# Recognizing a sheet surface on a DUF3467 protein

The surface covered by this minibinder is a stretch of β-strands and adjoining loops on a DUF3467 domain-containing protein from Gammaproteobacteria. It mixes exposed phenylalanines with charged and polar side chains. All structures and outcomes described here are computed predictions, plausible but untested by experiment.

Target sequence: MHTNLSIKDNFSSFSDEESGITVFIDSFDNIHFDIRMGDANESTLAGTIIARTDNELNKKVIELFNRYKNEKAQK

Starting binder, 71 residues: MSELEKEILEFAEEILKKFNEGEIKENGLSEEDKEKLREFEESRLSAAEVVLLAGVKRFIKYLIEEVVARQ

Folding the sequences together gives this model.
């Protein structure tokens, strides 16, 4: 999976075609990022992360996404 | 338009009215309005509702910044 998120963006999204999961990333202060995951019909808050560089943001979002994806696959 | 989308838009209109009436302070929204925003954020949201709520949150940030700038 490849993401190109920036800490300067107050709102971003991407979709993983293989799983059908969409991720939304929202931040007021560009330090704390609220991460939602789901699909076009329904999403829930999956977590909040702290990131100070683009690389840190992308890495942490991917880690949280993989955890979410694995939990969905248990069914 | 979903019922939740209508509720989010009504909230935005209420905030704009409060801004125009001088009720929005430099430190942000009232506790009541913050609670309502949190309730939206904790809801299960469609993609359309997520985008709308994100836009409303940015709109609110702009209004608060306008209050600060007028000091």

The binder's second helix and the following loop meet target Arg36 and residues 41–44. Its third helix crosses target Phe24 and Phe11 and continues toward Asn10, Asp26 and Phe28. Each step makes substitutions in the parent sequence, the best binder so far, and is judged against it.

## Step 1: Glu41→Tyr + Ala47→Ile

With Glu41→Tyr + Ala47→Ile, predicted binding is reduced. In the parent, Glu41 in the second helix hydrogen-bonds through its backbone to target Arg36, while Ala47 in the third rests against target Phe24 and Ala40. The variant cannot be placed reliably. Either larger side chain might crowd the interface, and neither is kept.

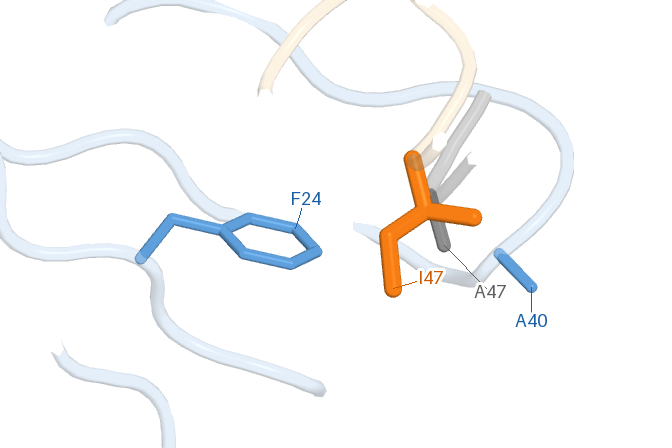
Ala47→Ile near target Phe24 and Ala40, with the old side chain gray, the new one orange and target residues blue. Each close-up shows one of several predicted models, with close polar atoms joined by dashes; only those that persist from model to model count as bonds in the text.

## Step 2: Leu45→Met + Arg58→Val

The modelled interface improves with Leu45→Met + Arg58→Val, and both are carried forward. In the loop, methionine preserves leucine's packing against target Arg36 and its backbone hydrogen bonds to target Ser43. In the third helix, valine touches target Asn10 but gives up arginine's salt bridge to Asp26 and hydrogen bonds to the target backbone. Binder Ala54 also shifts its contact from target Phe11 to Asp26. The gain cannot be assigned to either substitution alone.

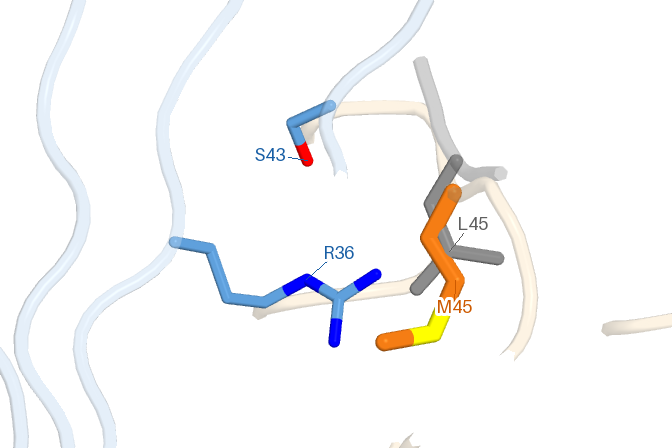
Leu45→Met beside target Arg36 and Ser43.

## Step 3: Arg44→Pro

Arg44→Pro is predicted to strengthen binding and joins the parent sequence. This loop position still lies against target Glu42 and Thr44, although the salt bridge to Glu42 is gone. Proline restricts backbone rotation, which may help hold the loop in a shape suited to the target strand.

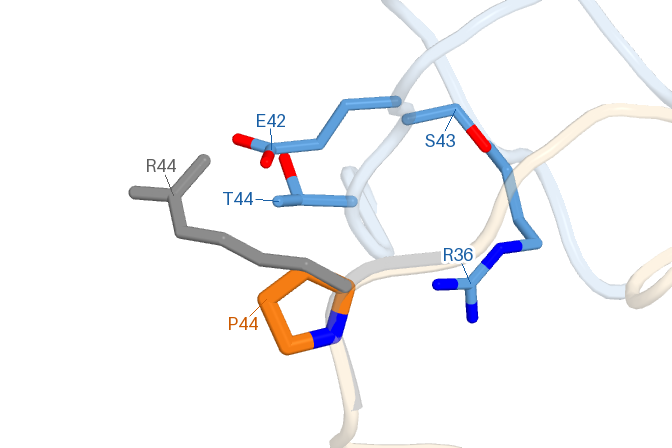
Arg44→Pro with target Arg36, Glu42, Ser43 and Thr44.

## Step 4: Pro44→His

Pro44→His greatly reduces predicted binding, so proline stays. Histidine keeps the contacts with target Glu42 and Thr44 and even adds a hydrogen bond to Glu42. The contacts do not explain the loss, but they show that an extra hydrogen bond need not mean a better design.

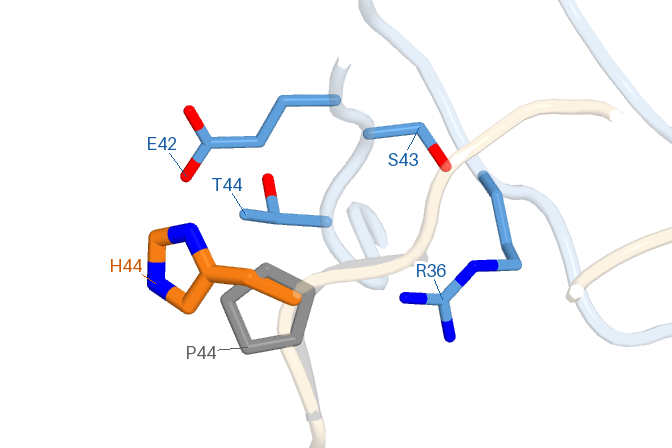
Pro44→His with target Arg36, Glu42, Ser43 and Thr44.

## Step 5: Ala47→Pro

Predicted binding is essentially unchanged by Ala47→Pro, and alanine is retained. Proline still touches target Phe24 and Ala40 but, lacking an amide hydrogen, loses the backbone hydrogen bond to Ala40. It gains a contact with target Asn41 as binder Ser46 loses one. Proline is often tolerated at the start of a helix, which may account for the even trade.

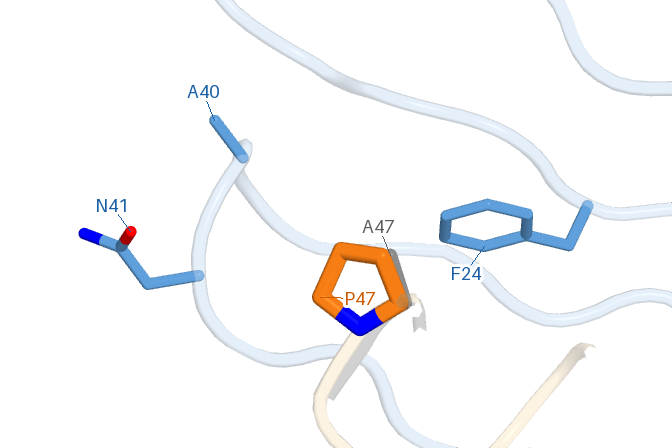
Ala47→Pro beside target Phe24, Ala40 and Asn41.

## Step 6: Val58→His

The modelled interface deteriorates sharply with Val58→His, which is discarded. Valine in the current parent lies against target Asn10 and Phe28. Histidine hydrogen-bonds to target Asp26 and the Asn10 backbone but loses Phe28. Nearby, binder Ile60 picks up that ring, and binder Lys61 moves its hydrogen bond from the Phe28 backbone to target Asn30. The new polar bonds may not repay the cost of shedding water and rearranging the packing.

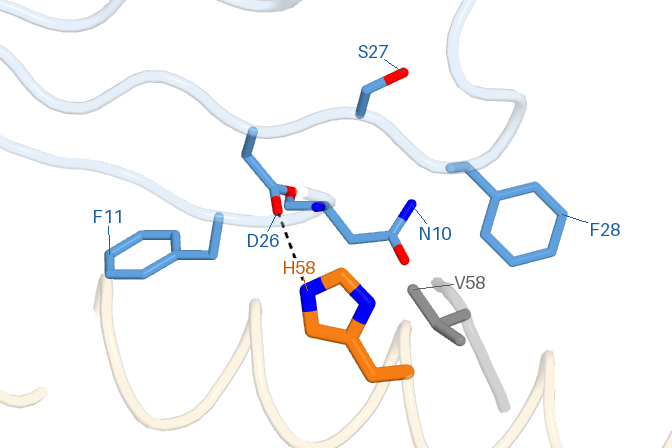
Val58→His among target Asn10, Phe11, Asp26, Ser27 and Phe28.

## Step 7: Ser43→Asn + Lys57→Gln

Together, Ser43→Asn + Lys57→Gln are predicted to weaken binding greatly, and neither is adopted. Binder loop residue 43 keeps its backbone hydrogen bond to target Arg36. In the third helix, Lys57 forms salt bridges with target Asp26 and Asp34, which neutral glutamine replaces with a hydrogen bond to Asp26. Lost charge pairing is a plausible cause, though the substitutions are not separated and binder Val50 also loses contact with target Arg36.

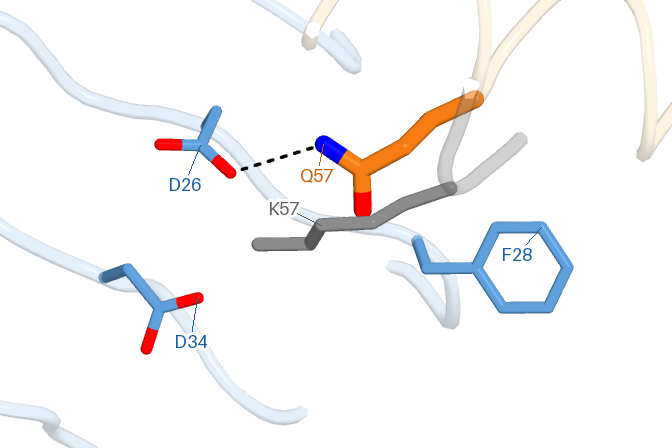
Lys57→Gln with target Asp26, Phe28 and Asp34.

## Step 8: Pro44→Lys

Pro44→Lys leaves predicted binding about the same, and the parent keeps proline. Lysine lies against target Glu42 and Thr44 and restores the salt bridge to Glu42, perhaps offsetting the lost rigidity. Arginine makes the same contacts yet fares worse than proline, so charge cannot be the whole explanation.

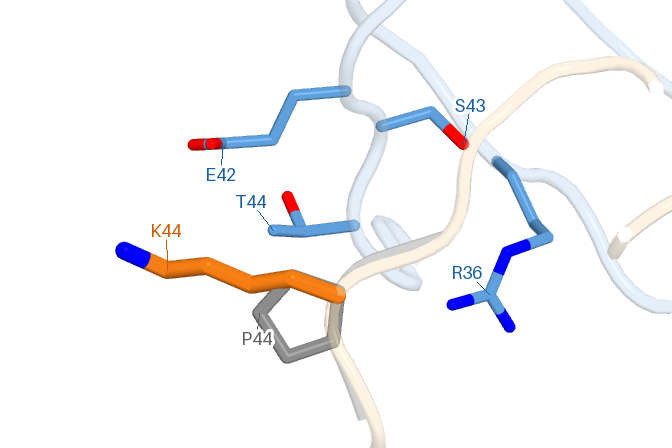
Pro44→Lys with target Arg36, Glu42, Ser43 and Thr44.

## Step 9: Glu65→Asp

Predicted binding is improved by Glu65→Asp, which enters the parent sequence. This third-helix side chain becomes shorter while keeping its charge, and neither version makes lasting contact with the target. Binder Lys61 loses its hydrogen bond to the backbone of target Phe28. These contacts leave the gain unexplained, and the effect may be indirect.

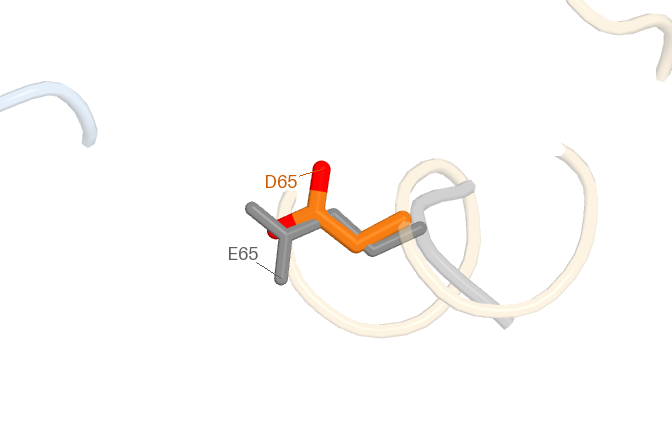
Glu65→Asp, with no target residue near enough to be drawn.

## Step 10: Pro44→Leu

Pro44→Leu causes a large drop in predicted binding and is rejected. Proline sits against target Glu42 and Thr44, whereas the leucine variant has no dependable bound arrangement. Leucine, like histidine, offers neither proline's constraint nor a full positive charge, which may be why both do poorly.

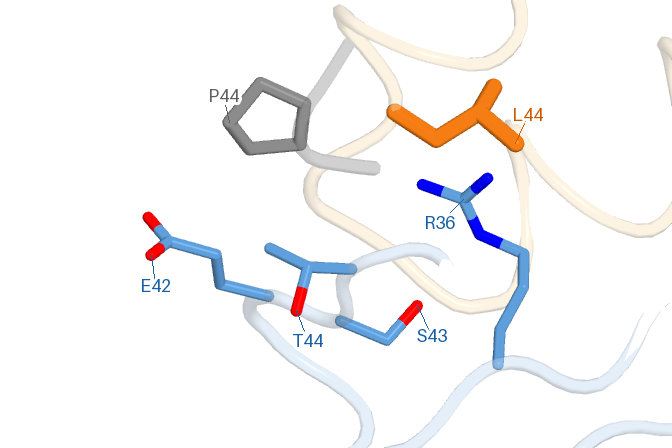
Pro44→Leu laid onto the parent's pose, near target Arg36, Glu42, Ser43 and Thr44.

## Step 11: Met45→Ser

Met45→Ser is predicted to weaken binding severely, so methionine remains. It lies against target Arg36 while its backbone pairs with target Ser43; how the serine variant would dock is uncertain. Serine could form the same backbone bonds, suggesting that the nonpolar bulk shared by methionine and leucine matters here.

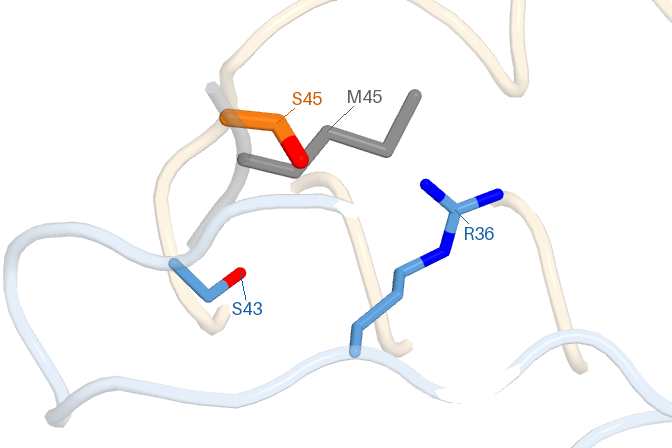
Met45→Ser beside target Arg36 and Ser43.

## Step 12: Val50→Ala

With Val50→Ala the modelled interface deteriorates, and valine is kept. From the third helix, valine reaches target Phe11, Phe24 and Arg36. Alanine only grazes Phe11 and Arg36 and no longer meets Phe24, probably leaving this aromatic patch underfilled.

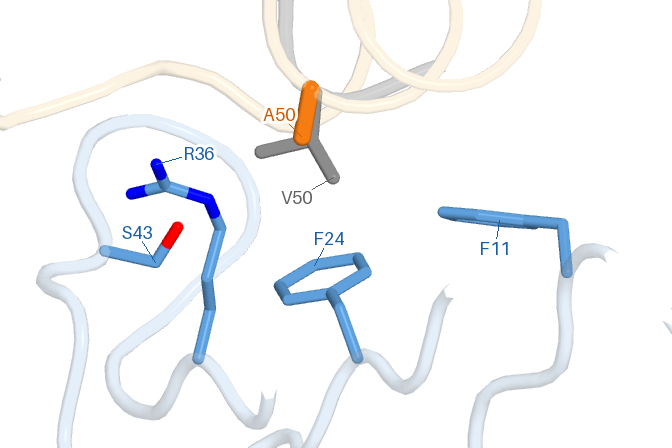
Val50→Ala among target Phe11, Phe24, Arg36 and Ser43.

## Step 13: Ala54→Pro + Lys57→Arg

Ala54→Pro + Lys57→Arg strongly reduces predicted binding, leaving the parent in place. Both original residues contact target Asp26, and Lys57 also reaches target Asp34 and Phe28. No trustworthy complex emerges for the variant. Arginine conserves the charge, while proline inside a helix tends to distort it, so Pro54 is the likelier culprit, though it is not tested alone.

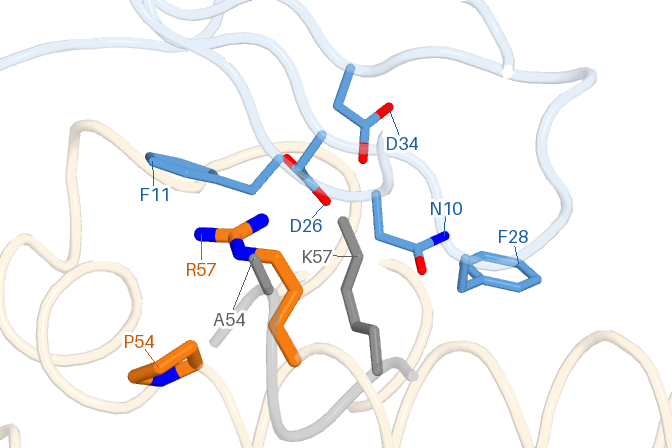
Ala54→Pro + Lys57→Arg laid onto the parent's pose, near target Asn10, Phe11, Asp26, Phe28 and Asp34.

## Step 14: Val58→Thr

Predicted binding is much reduced by Val58→Thr, which is not retained. Threonine has nearly valine's shape, yet it fails to maintain the contacts with target Asn10 and Phe28. Because a hydroxyl has replaced a methyl group, the comparison suggests that nonpolar character matters at this spot.

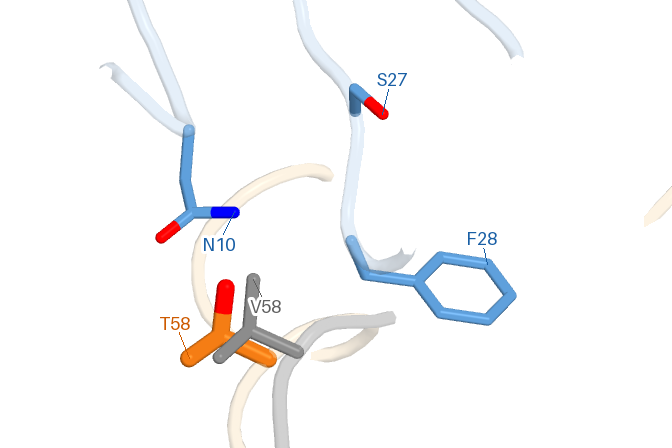
Val58→Thr near target Asn10, Ser27 and Phe28.

## Step 15: Ser46→Ala + Val58→Ala

The modelled interface deteriorates markedly with Ser46→Ala + Val58→Ala, and the pair is dropped. Loop residue 46 touches target Asn41 as either serine or alanine, but Ala58 loses valine's hold on target Asn10 and Phe28. This points to insufficient reach at position 58, without excluding a cost from the missing serine hydroxyl.

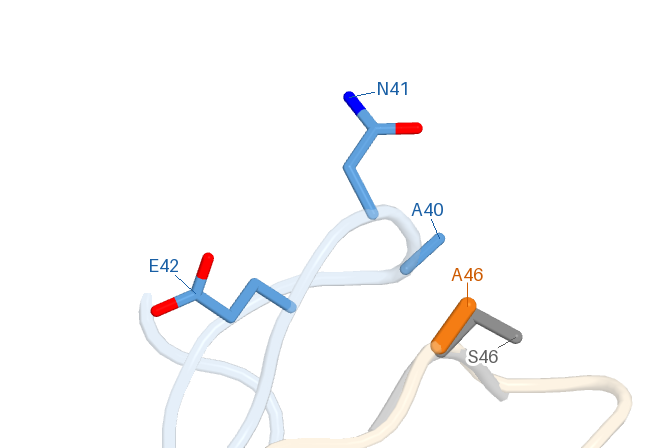
Ser46→Ala beside target Ala40, Asn41 and Glu42.

## Step 16: Val50→Glu

Val50→Glu is predicted to weaken binding greatly and is set aside. The variant's placement is too uncertain to assign contacts. Although target Arg36 offers an opposite charge, valine's site is also lined by target Phe11 and Phe24, where burying a carboxylate would probably be costly.

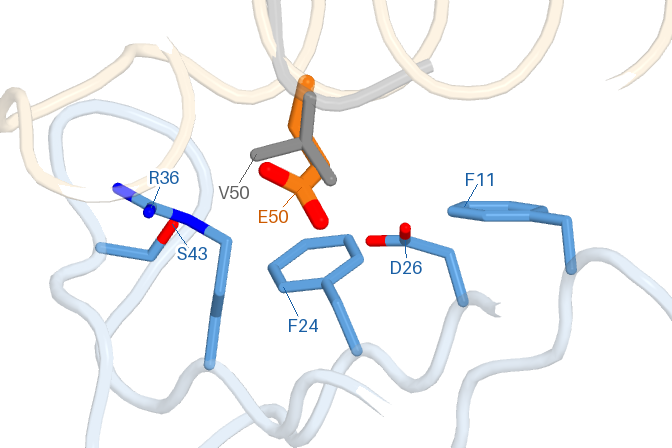
Val50→Glu among target Phe11, Phe24, Asp26, Arg36 and Ser43.

## The resulting binder

The best design carries Arg44→Pro + Leu45→Met + Arg58→Val + Glu65→Asp. Its predicted binding is greatly improved over the start, and its interface is modelled with confidence.

Final sequence: MSELEKEILEFAEEILKKFNEGEIKENGLSEEDKEKLREFEESPMSAAEVVLLAGVKVFIKYLIDEVVARQ

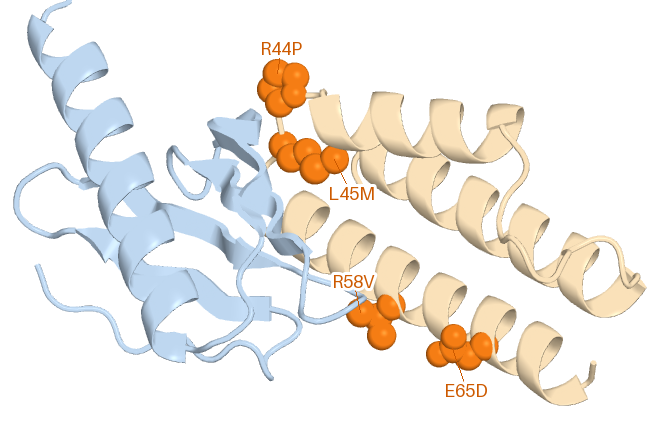
The whole final complex, with the target pale blue, the binder pale orange and side chains that differ from the start as orange spheres.

## What this target wants from a binder

The predictions favor a binder loop that hydrogen-bonds through its backbone to target Arg36 and Ser43, with a sizeable nonpolar residue such as methionine at binder position 45. Proline or lysine suits position 44, beside target Glu42.

Along the third helix, they favor alanine or proline at 47, valine at 50 against target Phe11 and Phe24, and valine at 58 against target Asn10 and Phe28. Alanine at 54 and lysine at 57, which pairs with target Asp26 and Asp34, appear worth keeping, although that evidence comes from paired substitutions. Aspartate is preferred to glutamate at 65 for no evident structural reason.

The predictions argue against histidine or leucine at 44, serine at 45, smaller or more polar replacements for the valines at 50 and 58, and probably proline within the helix at 54. On this surface, preserving close nonpolar packing looks more useful than adding side-chain hydrogen bonds.